Editing a minibinder against a Salinibacter ruber glycosyltransferase

The target was a glycosyltransferase involved in cell wall biosynthesis, from Salinibacter ruber.

Target sequence: MAKEARKSLLLSDARIEVIPNGLDPETFRLRDTEGISSAMEIPEDHRVILFLASSTRQRRKGFDLLDEALSELRAERTTLVSIGGESPEFHAPQPHVHLGSMKSDLLLSVFYSLADVFVIPSRQDNLPNTVLESMACGTPVVGFKTGGIPDMVRPGETGWLAEGEDVRELRNALESALEDDAERRRRGKRCRTVVENEYTLDVQAAGYEKLYGDLLRRQENY

Starting binder sequence: MTEEEYLQAGFDYGIEVIRLYMSGIMSREELERANELLDALFTEPNEENRQGIRRYVEMVRNK

In silico complex, binder last:
Amino acid sequence: MAKEARKSLLLSDARIEVIPNGLDPETFRLRDTEGISSAMEIPEDHRVILFLASSTRQRRKGFDLLDEALSELRAERTTLVSIGGESPEFHAPQPHVHLGSMKSDLLLSVFYSLADVFVIPSRQDNLPNTVLESMACGTPVVGFKTGGIPDMVRPGETGWLAEGEDVRELRNALESALEDDAERRRRGKRCRTVVENEYTLDVQAAGYEKLYGDLLRRQENY
Amino acid sequence: MTEEEYLQAGFDYGIEVIRLYMSGIMSREELERANELLDALFTEPNEENRQGIRRYVEMVRNK
């Protein structure tokens, strides 16, 4: 008798909640970047766009779409910084600094903090950790509405989104982010708050505990 | 040295690596090697890894 009463509740796969990925907010946070822009020879009045991928030449990461967007960008005083395994081919007129591969989270957090905008022009991405990492460092995101990116980036709140592979919309989003310092800073601050409330390892752990507790309470209702 | 002092050394060497690269003294291939040594120091902050990046930067500077 006890066996049959437990099967129907414990085997219900219909109760699956999406629990967000977690990150360590002490590793990814706003860092002191003093001296780094000058070492990179970035003019003090330039805004910094960061592109990061394990391989910058993968078509799915969309560096070519970014290059095309920047070719007709109206915003002045902009530098592109790229991090990844290969130096991408860059033909647009902005200064470009490529820093090679970096795997240390601490080192990456410095460059997220340095950037004014993190750009993720991916044709395909699932739930890219780089979006959460940038947000944890207070850096707003510009990207395409592809894969899991729209689940993490909130237009008007934490960044800007363009329709997938739409270069003109990507350019317009970048211009909006670069030209309005107050709004960019406001969305950057909002990024950190969202991560602390929704995407930390502690929040992830609490989500699993709540789900397990809810399942146990259902079991106890007779 | 404390862990914090090793990490500060990593930051200081990172700035030096960038300066050597931007000035043309450090090649692109040398930058990639320096980044690997910096990654090691930031991942395992210890004297061995600090010396690894230190010796490499000195070698590149003095070639």

All structures and effects on binding were computed, not measured.

1. The mutant combining p.Ile18Ala in helix 1 with p.Asn35Tyr and p.Phe42Asn in helix 2 was predicted to bind far worse than the starting design, which remained the baseline. Binder Ile18 had rested against target Ala39, Met40 and Phe111, and binder Phe42 against target Leu106 and Leu107, while binder Asn35 had hydrogen-bonded to the target backbone at Leu99 and Ser101. The mutant could not be placed reliably on the target. Lost hydrophobic packing was a plausible cause, but no edit could be singled out.

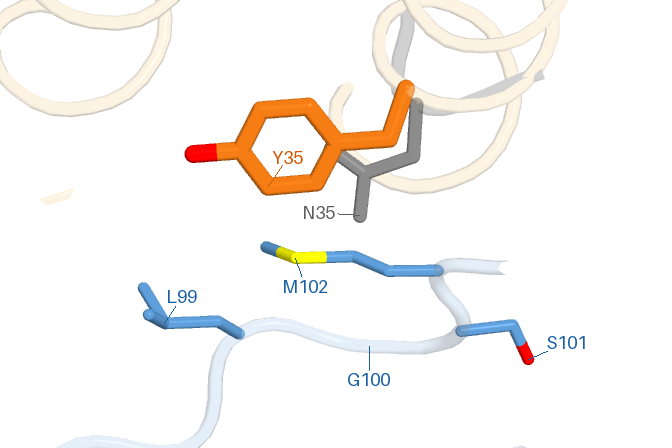
The p.Asn35Tyr edit overlaid on the earlier pose, with the old side chain gray, the new one orange and target Leu99 to Met102 blue. Throughout, dashed lines are the polar contacts of just the one model drawn; a bond that most other predictions lack is treated as absent in the text.

2. With p.Met22Lys in helix 1, the design was a poorer predicted binder, and the baseline stood. Lysine kept methionine's contacts with target Met40, Glu41 and Val97, so contacts alone did not explain the decline. A charge may have been unwelcome beside the nonpolar Met40 and Val97.

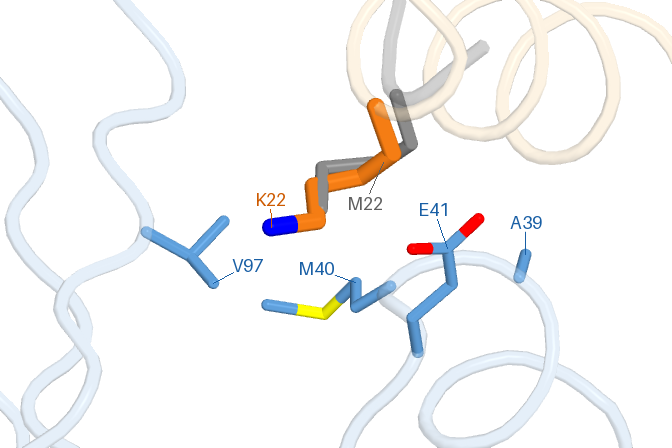
The p.Met22Lys edit beside target Met40, Glu41 and Val97.

3. The helix 1 edit p.Gly14Phe gave a far better predicted binder, which became the baseline. Glycine had made no lasting contact, whereas the new ring reached target Met102, Leu107 and Phe111. Binder Phe11 also gained contact with that leucine. The ring probably filled a hydrophobic space that glycine, lacking a side chain, had left empty.

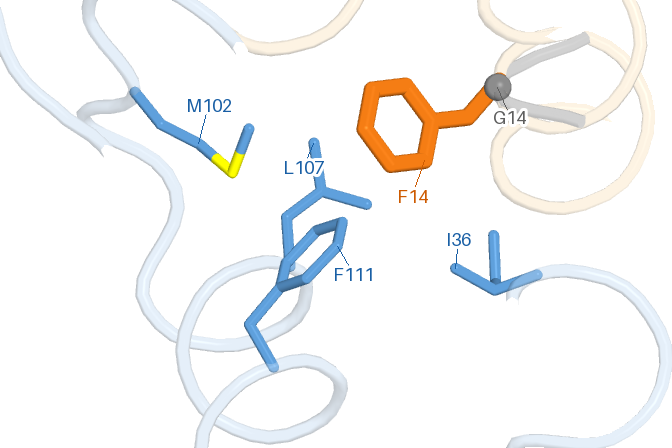
The p.Gly14Phe edit among target Ile36, Met102, Leu107 and Phe111.

4. Predicted binding was essentially unchanged by p.Arg19Phe in helix 1, and the edit was not kept. Arginine had lain against target Ala39, which phenylalanine only grazed. Elsewhere, new packing on target His98, Leu99 and Leu107 may have offset the loss of hydrogen bonds from binder Asn35 and Asp39.

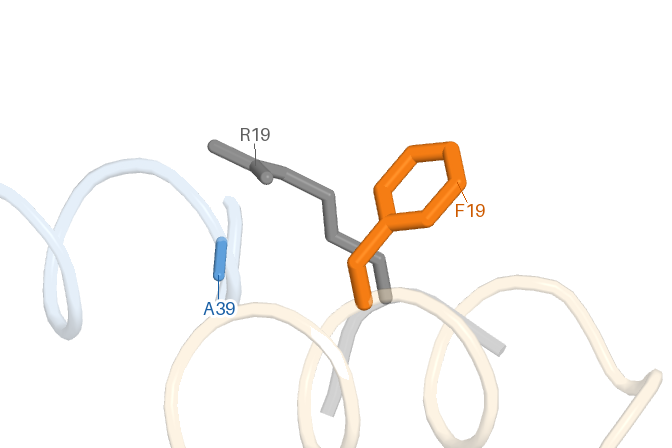
The p.Arg19Phe edit near target Ala39.

5. Together, p.Ile18Arg, p.Arg19Lys and p.Asp39Arg made a far poorer predicted binder and were discarded. No dependable bound arrangement emerged. Arginine at binder position 18 put a charge where isoleucine had met target Ala39 and Met40. In helix 2, binder Asp39 had touched target Lys103 and bonded to the backbone of Ser104, so reversing its charge may have added repulsion.

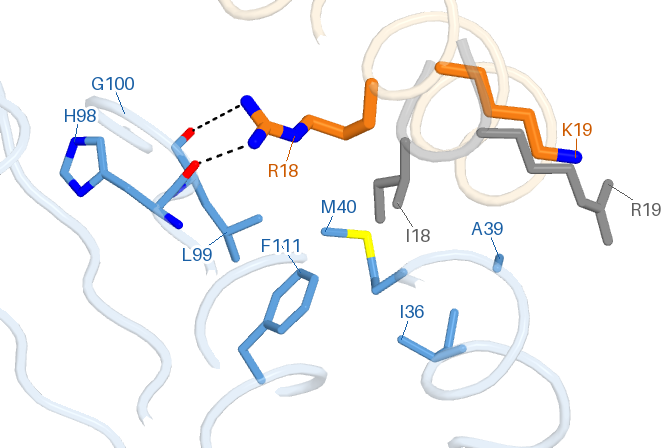
The p.Ile18Arg and p.Arg19Lys edits with target Ala39, Met40, Leu99 and Phe111.

6. The helix 1 mutant carrying p.Ile15Thr, p.Ile18Phe and p.Arg19Lys was predicted to bind much worse and was dropped. Binder Ile15 had covered target Gly35 and Ile36, but threonine only brushed Ile36 and Ala39. Binder Phe18 kept target Met40 while exchanging Ala39 for Val97 and Leu99, and binder Lys19 still met Ala39. The binder's Met22 and Leu31 also lost contacts, suggesting that the redistributed bulk spoiled the fit.

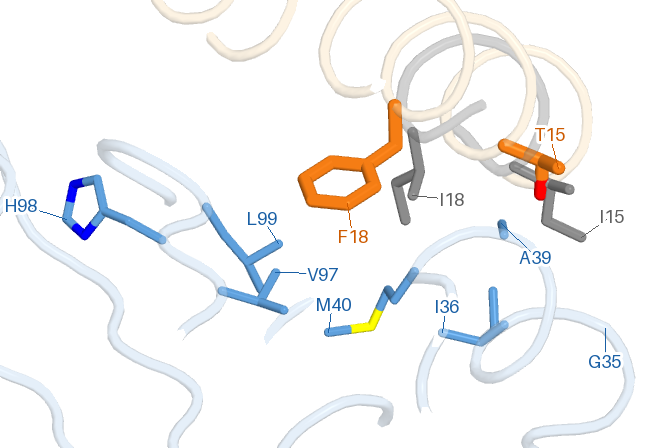
The p.Ile18Phe and p.Ile15Thr edits with target Ile36, Ala39, Met40, Val97 and Leu99.

7. Pairing p.Phe11Ile with p.Met22Ile left predicted binding about level, so the baseline stayed. Binder position 11 kept target Leu106 but lost Leu107 and Val110, while position 22 kept target Met40 and Glu41 but lost Val97. Both helix 1 sites seemed to tolerate another hydrophobic side chain with a shorter reach.

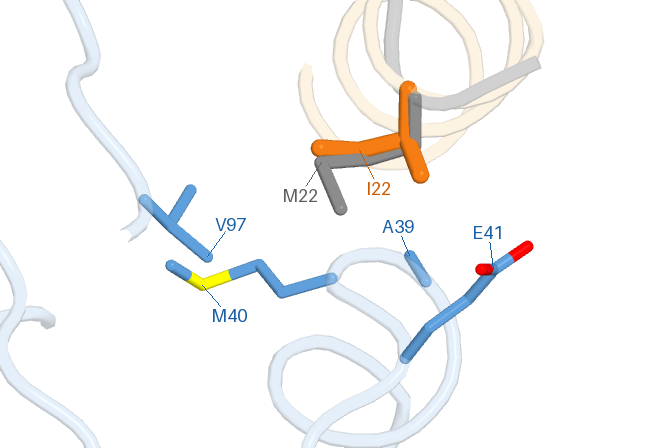
The p.Met22Ile edit beside target Met40, Glu41 and Val97.

8. The helix 2 edit p.Glu32Lys made little difference to predicted binding and was not retained. Glutamate had touched target Gly100 and hydrogen-bonded to the backbone of Ser101, whereas lysine found no stable partner. Binder Arg28 also lost its bonds to target Gly85 and His98. These polar contacts apparently contributed little, perhaps because water could replace them.

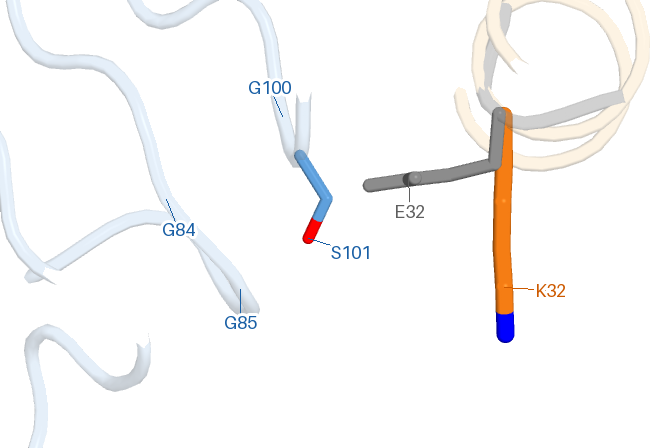
The p.Glu32Lys edit near target Gly85, Gly100 and Ser101.

9. With p.Leu7Phe in helix 1, the mutant was predicted to bind about as well as the baseline, which was kept. Leucine had packed against target Leu106, but the ring only skimmed it. Other contacts were both gained and lost, with no evident net benefit.

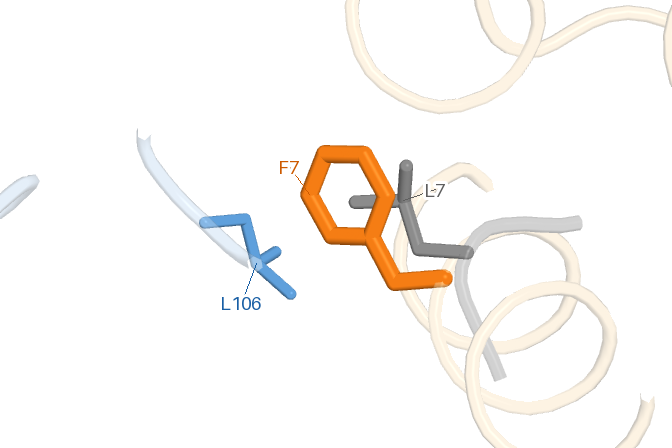
The p.Leu7Phe edit beside target Leu106.

10. The helix 1 edit p.Phe14Glu gave a far poorer predicted binder and was rejected. Phenylalanine had nestled among target Met102, Leu107 and Phe111, and with glutamate no convincing complex was modelled. Burying a carboxylate among these nonpolar groups would probably have cost its hydration while forfeiting the ring's packing.

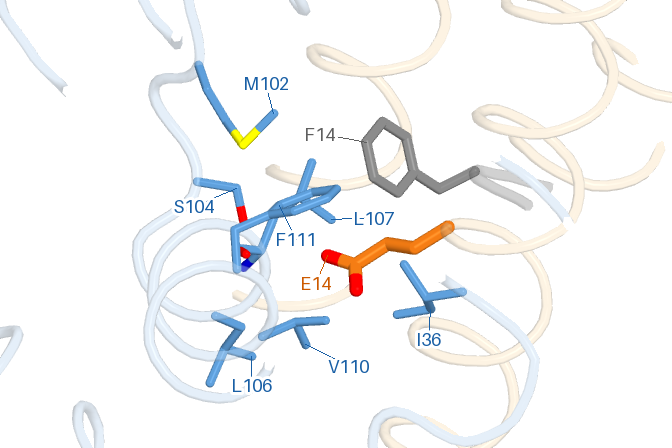
The p.Phe14Glu edit among target Met102, Leu107, Val110 and Phe111.

11. Combining p.Glu32Ile, p.Asn35Val and p.Phe42Leu in helix 2 produced a much poorer predicted binder, leaving the baseline in place. Its position on the target was uncertain. The nonpolar side chains at binder positions 32 and 35 could not reproduce the hydrogen bonds to the target backbone at Leu99 and Ser101. Leucine also offered less surface than the ring that had met target Ser104, Leu106 and Leu107. Any of these losses may have mattered.

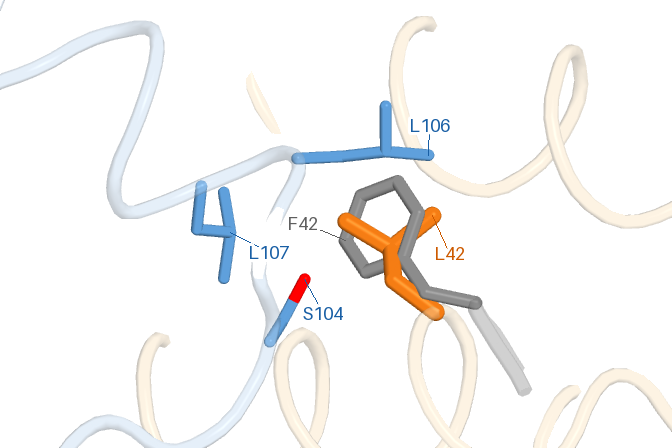
The p.Phe42Leu edit with target Ser104, Leu106 and Leu107.

12. The mutant bearing p.Ile15Tyr, p.Met22Gln and p.Leu31Tyr was predicted to bind far worse and was set aside. Binder Tyr15 and Tyr31 formed hydrogen bonds to the target backbone at Glu34 and Leu99, respectively. However, binder Gln22 lost target Met40 and Glu41 and scarcely reached Val97, and binder Glu32 disengaged. The new bonds seemingly failed to make up for the disturbed packing.

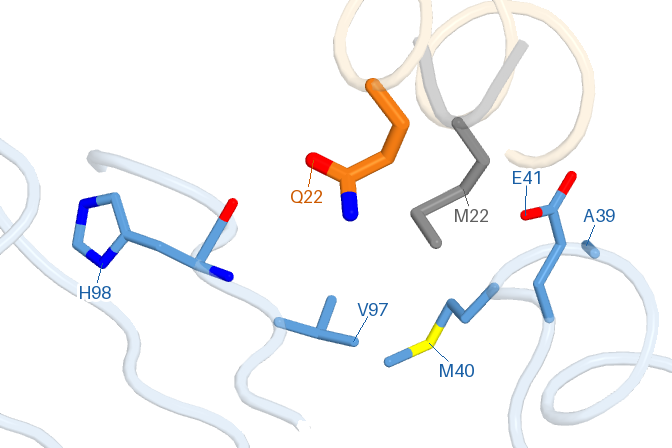
The p.Met22Gln edit near target Met40, Glu41, Val97 and His98.

13. Together, p.Arg28Gln and p.Leu31Ala in helix 2 made a better predicted binder, and both entered the baseline. Glutamine kept arginine's bond to the backbone of target Gly85, lost the one to His98 and settled against Gly100. Alanine gave up target Leu99, which binder Tyr21 now touched. Binder Asn35 lost its bonds to the target backbone and, along with binder Leu38, met target Leu107. This repacking may have helped, although the contacts gave no clear explanation.

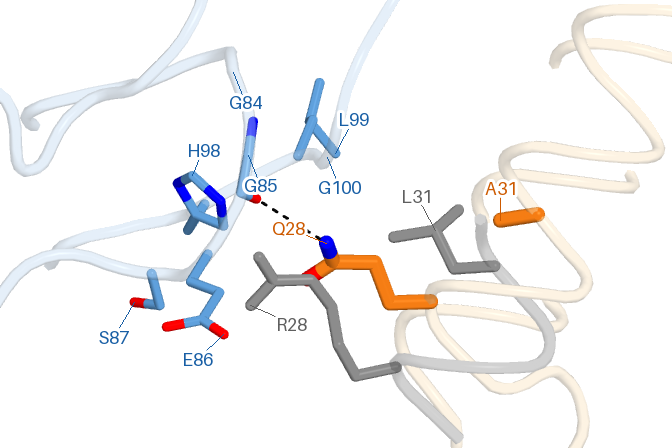
The p.Arg28Gln and p.Leu31Ala edits with target Gly85, His98, Leu99 and Gly100.

14. The mutant with p.Ala31Leu, p.Asn35Trp and p.Arg55Asn was predicted to bind better and became the baseline. Restored binder Leu31 regained target Leu99. Where asparagine had touched only target Leu107, binder Trp35 spanned Leu99, Met102 and Leu107 and hydrogen-bonded to the Leu99 backbone. Binder position 55, in helix 3, had no persistent target contact before or after. The indole's broad nonpolar face and NH donor plausibly suited this site, but its contribution was not isolated.

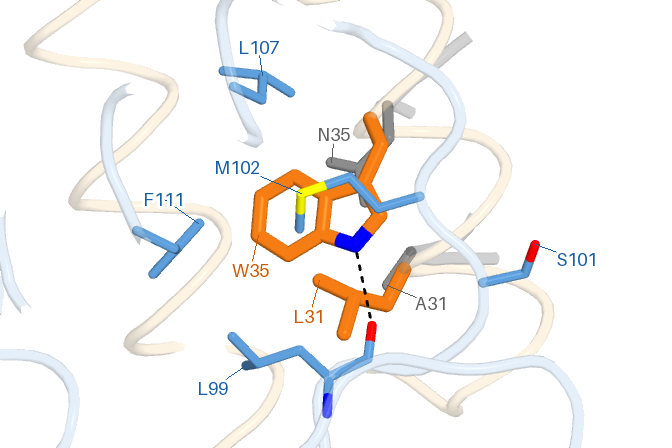
The p.Asn35Trp and p.Ala31Leu edits among target Leu99, Met102 and Leu107.

15. Predicted binding held steady with p.Phe42Tyr in helix 2, which was not adopted. Either ring lay against target Leu106 and Leu107, so the hydroxyl appeared to be tolerated without adding anything.

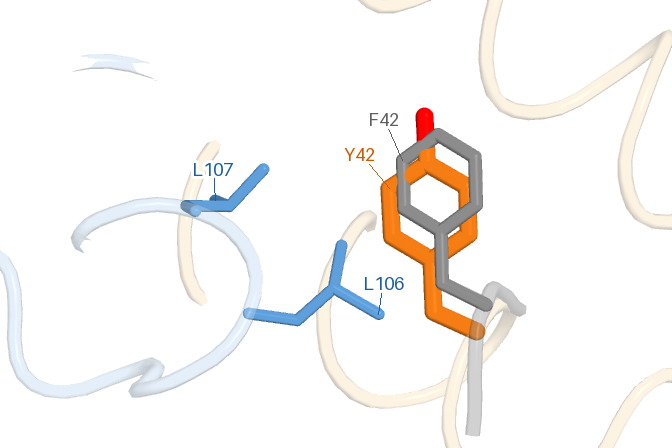
The p.Phe42Tyr edit beside target Leu106 and Leu107.

16. Introducing p.Met22Arg, p.Leu31Phe and p.Phe42Leu yielded a far poorer predicted binder, and the baseline stood. Binder Arg22 bonded to the backbone of target Met40 but lost Glu41, binder Phe31 still met target Leu99, and binder Leu42 kept target Leu107 but lost Leu106. The charge at position 22 or the reduced coverage at 42 could have contributed, as could the extra bulk at 31.

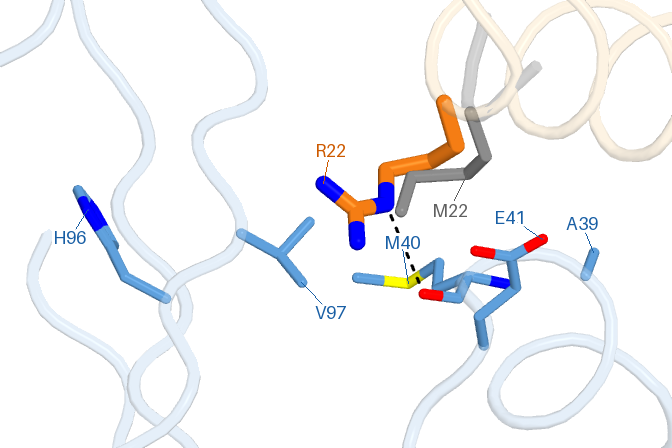
The p.Met22Arg edit near target Met40, Glu41 and Val97.

17. With p.Leu31Gln in helix 2, the mutant was predicted to bind worse, so leucine stayed. Glutamine only grazed target Leu99 and Gly100, and binder Trp35 lost both its packing and its hydrogen bond at target Leu99. Since alanine had been acceptable here alongside binder Asn35, leucine may have mattered chiefly as a support for tryptophan.

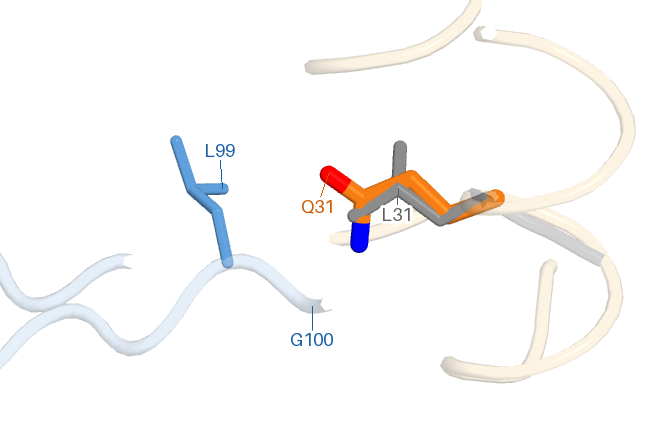
The p.Leu31Gln edit beside target Leu99 and Gly100.

The best design overall was mutant 14, which carried p.Gly14Phe, p.Arg28Gln, p.Asn35Trp and p.Arg55Asn relative to the starting design. It was predicted to bind far better than that design, and its interface was modelled with confidence.

Final binder sequence: MTEEEYLQAGFDYFIEVIRLYMSGIMSQEELERAWELLDALFTEPNEENRQGIRNYVEMVRNK

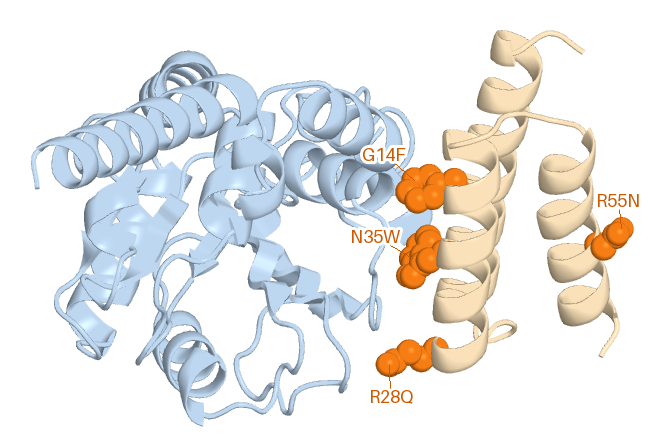
The final complex, with the target pale blue, the binder pale orange and the side chains that differ from the start as orange spheres.

The predictions favored a binder that covered the target's nonpolar surface with closely fitting side chains from helices 1 and 2. The clearest preference was for phenylalanine at binder position 14, facing target Ile36, Leu107, Val110 and Phe111. A hydrophobic residue suited position 22, against target Met40 and Val97, and tryptophan at 35 with leucine at 31 suited the patch around target Leu99. Combined edits gave less direct support for isoleucine at binder positions 15 and 18, glutamine at 28 and an aromatic ring at 42. Positions 7, 11, 19 and 32 tolerated substitution without gain.

The predictions disfavored glycine or glutamate at binder position 14, lysine at 22 and glutamine at 31. They also went against mutants that altered several established packing residues at once, even when new hydrogen bonds formed.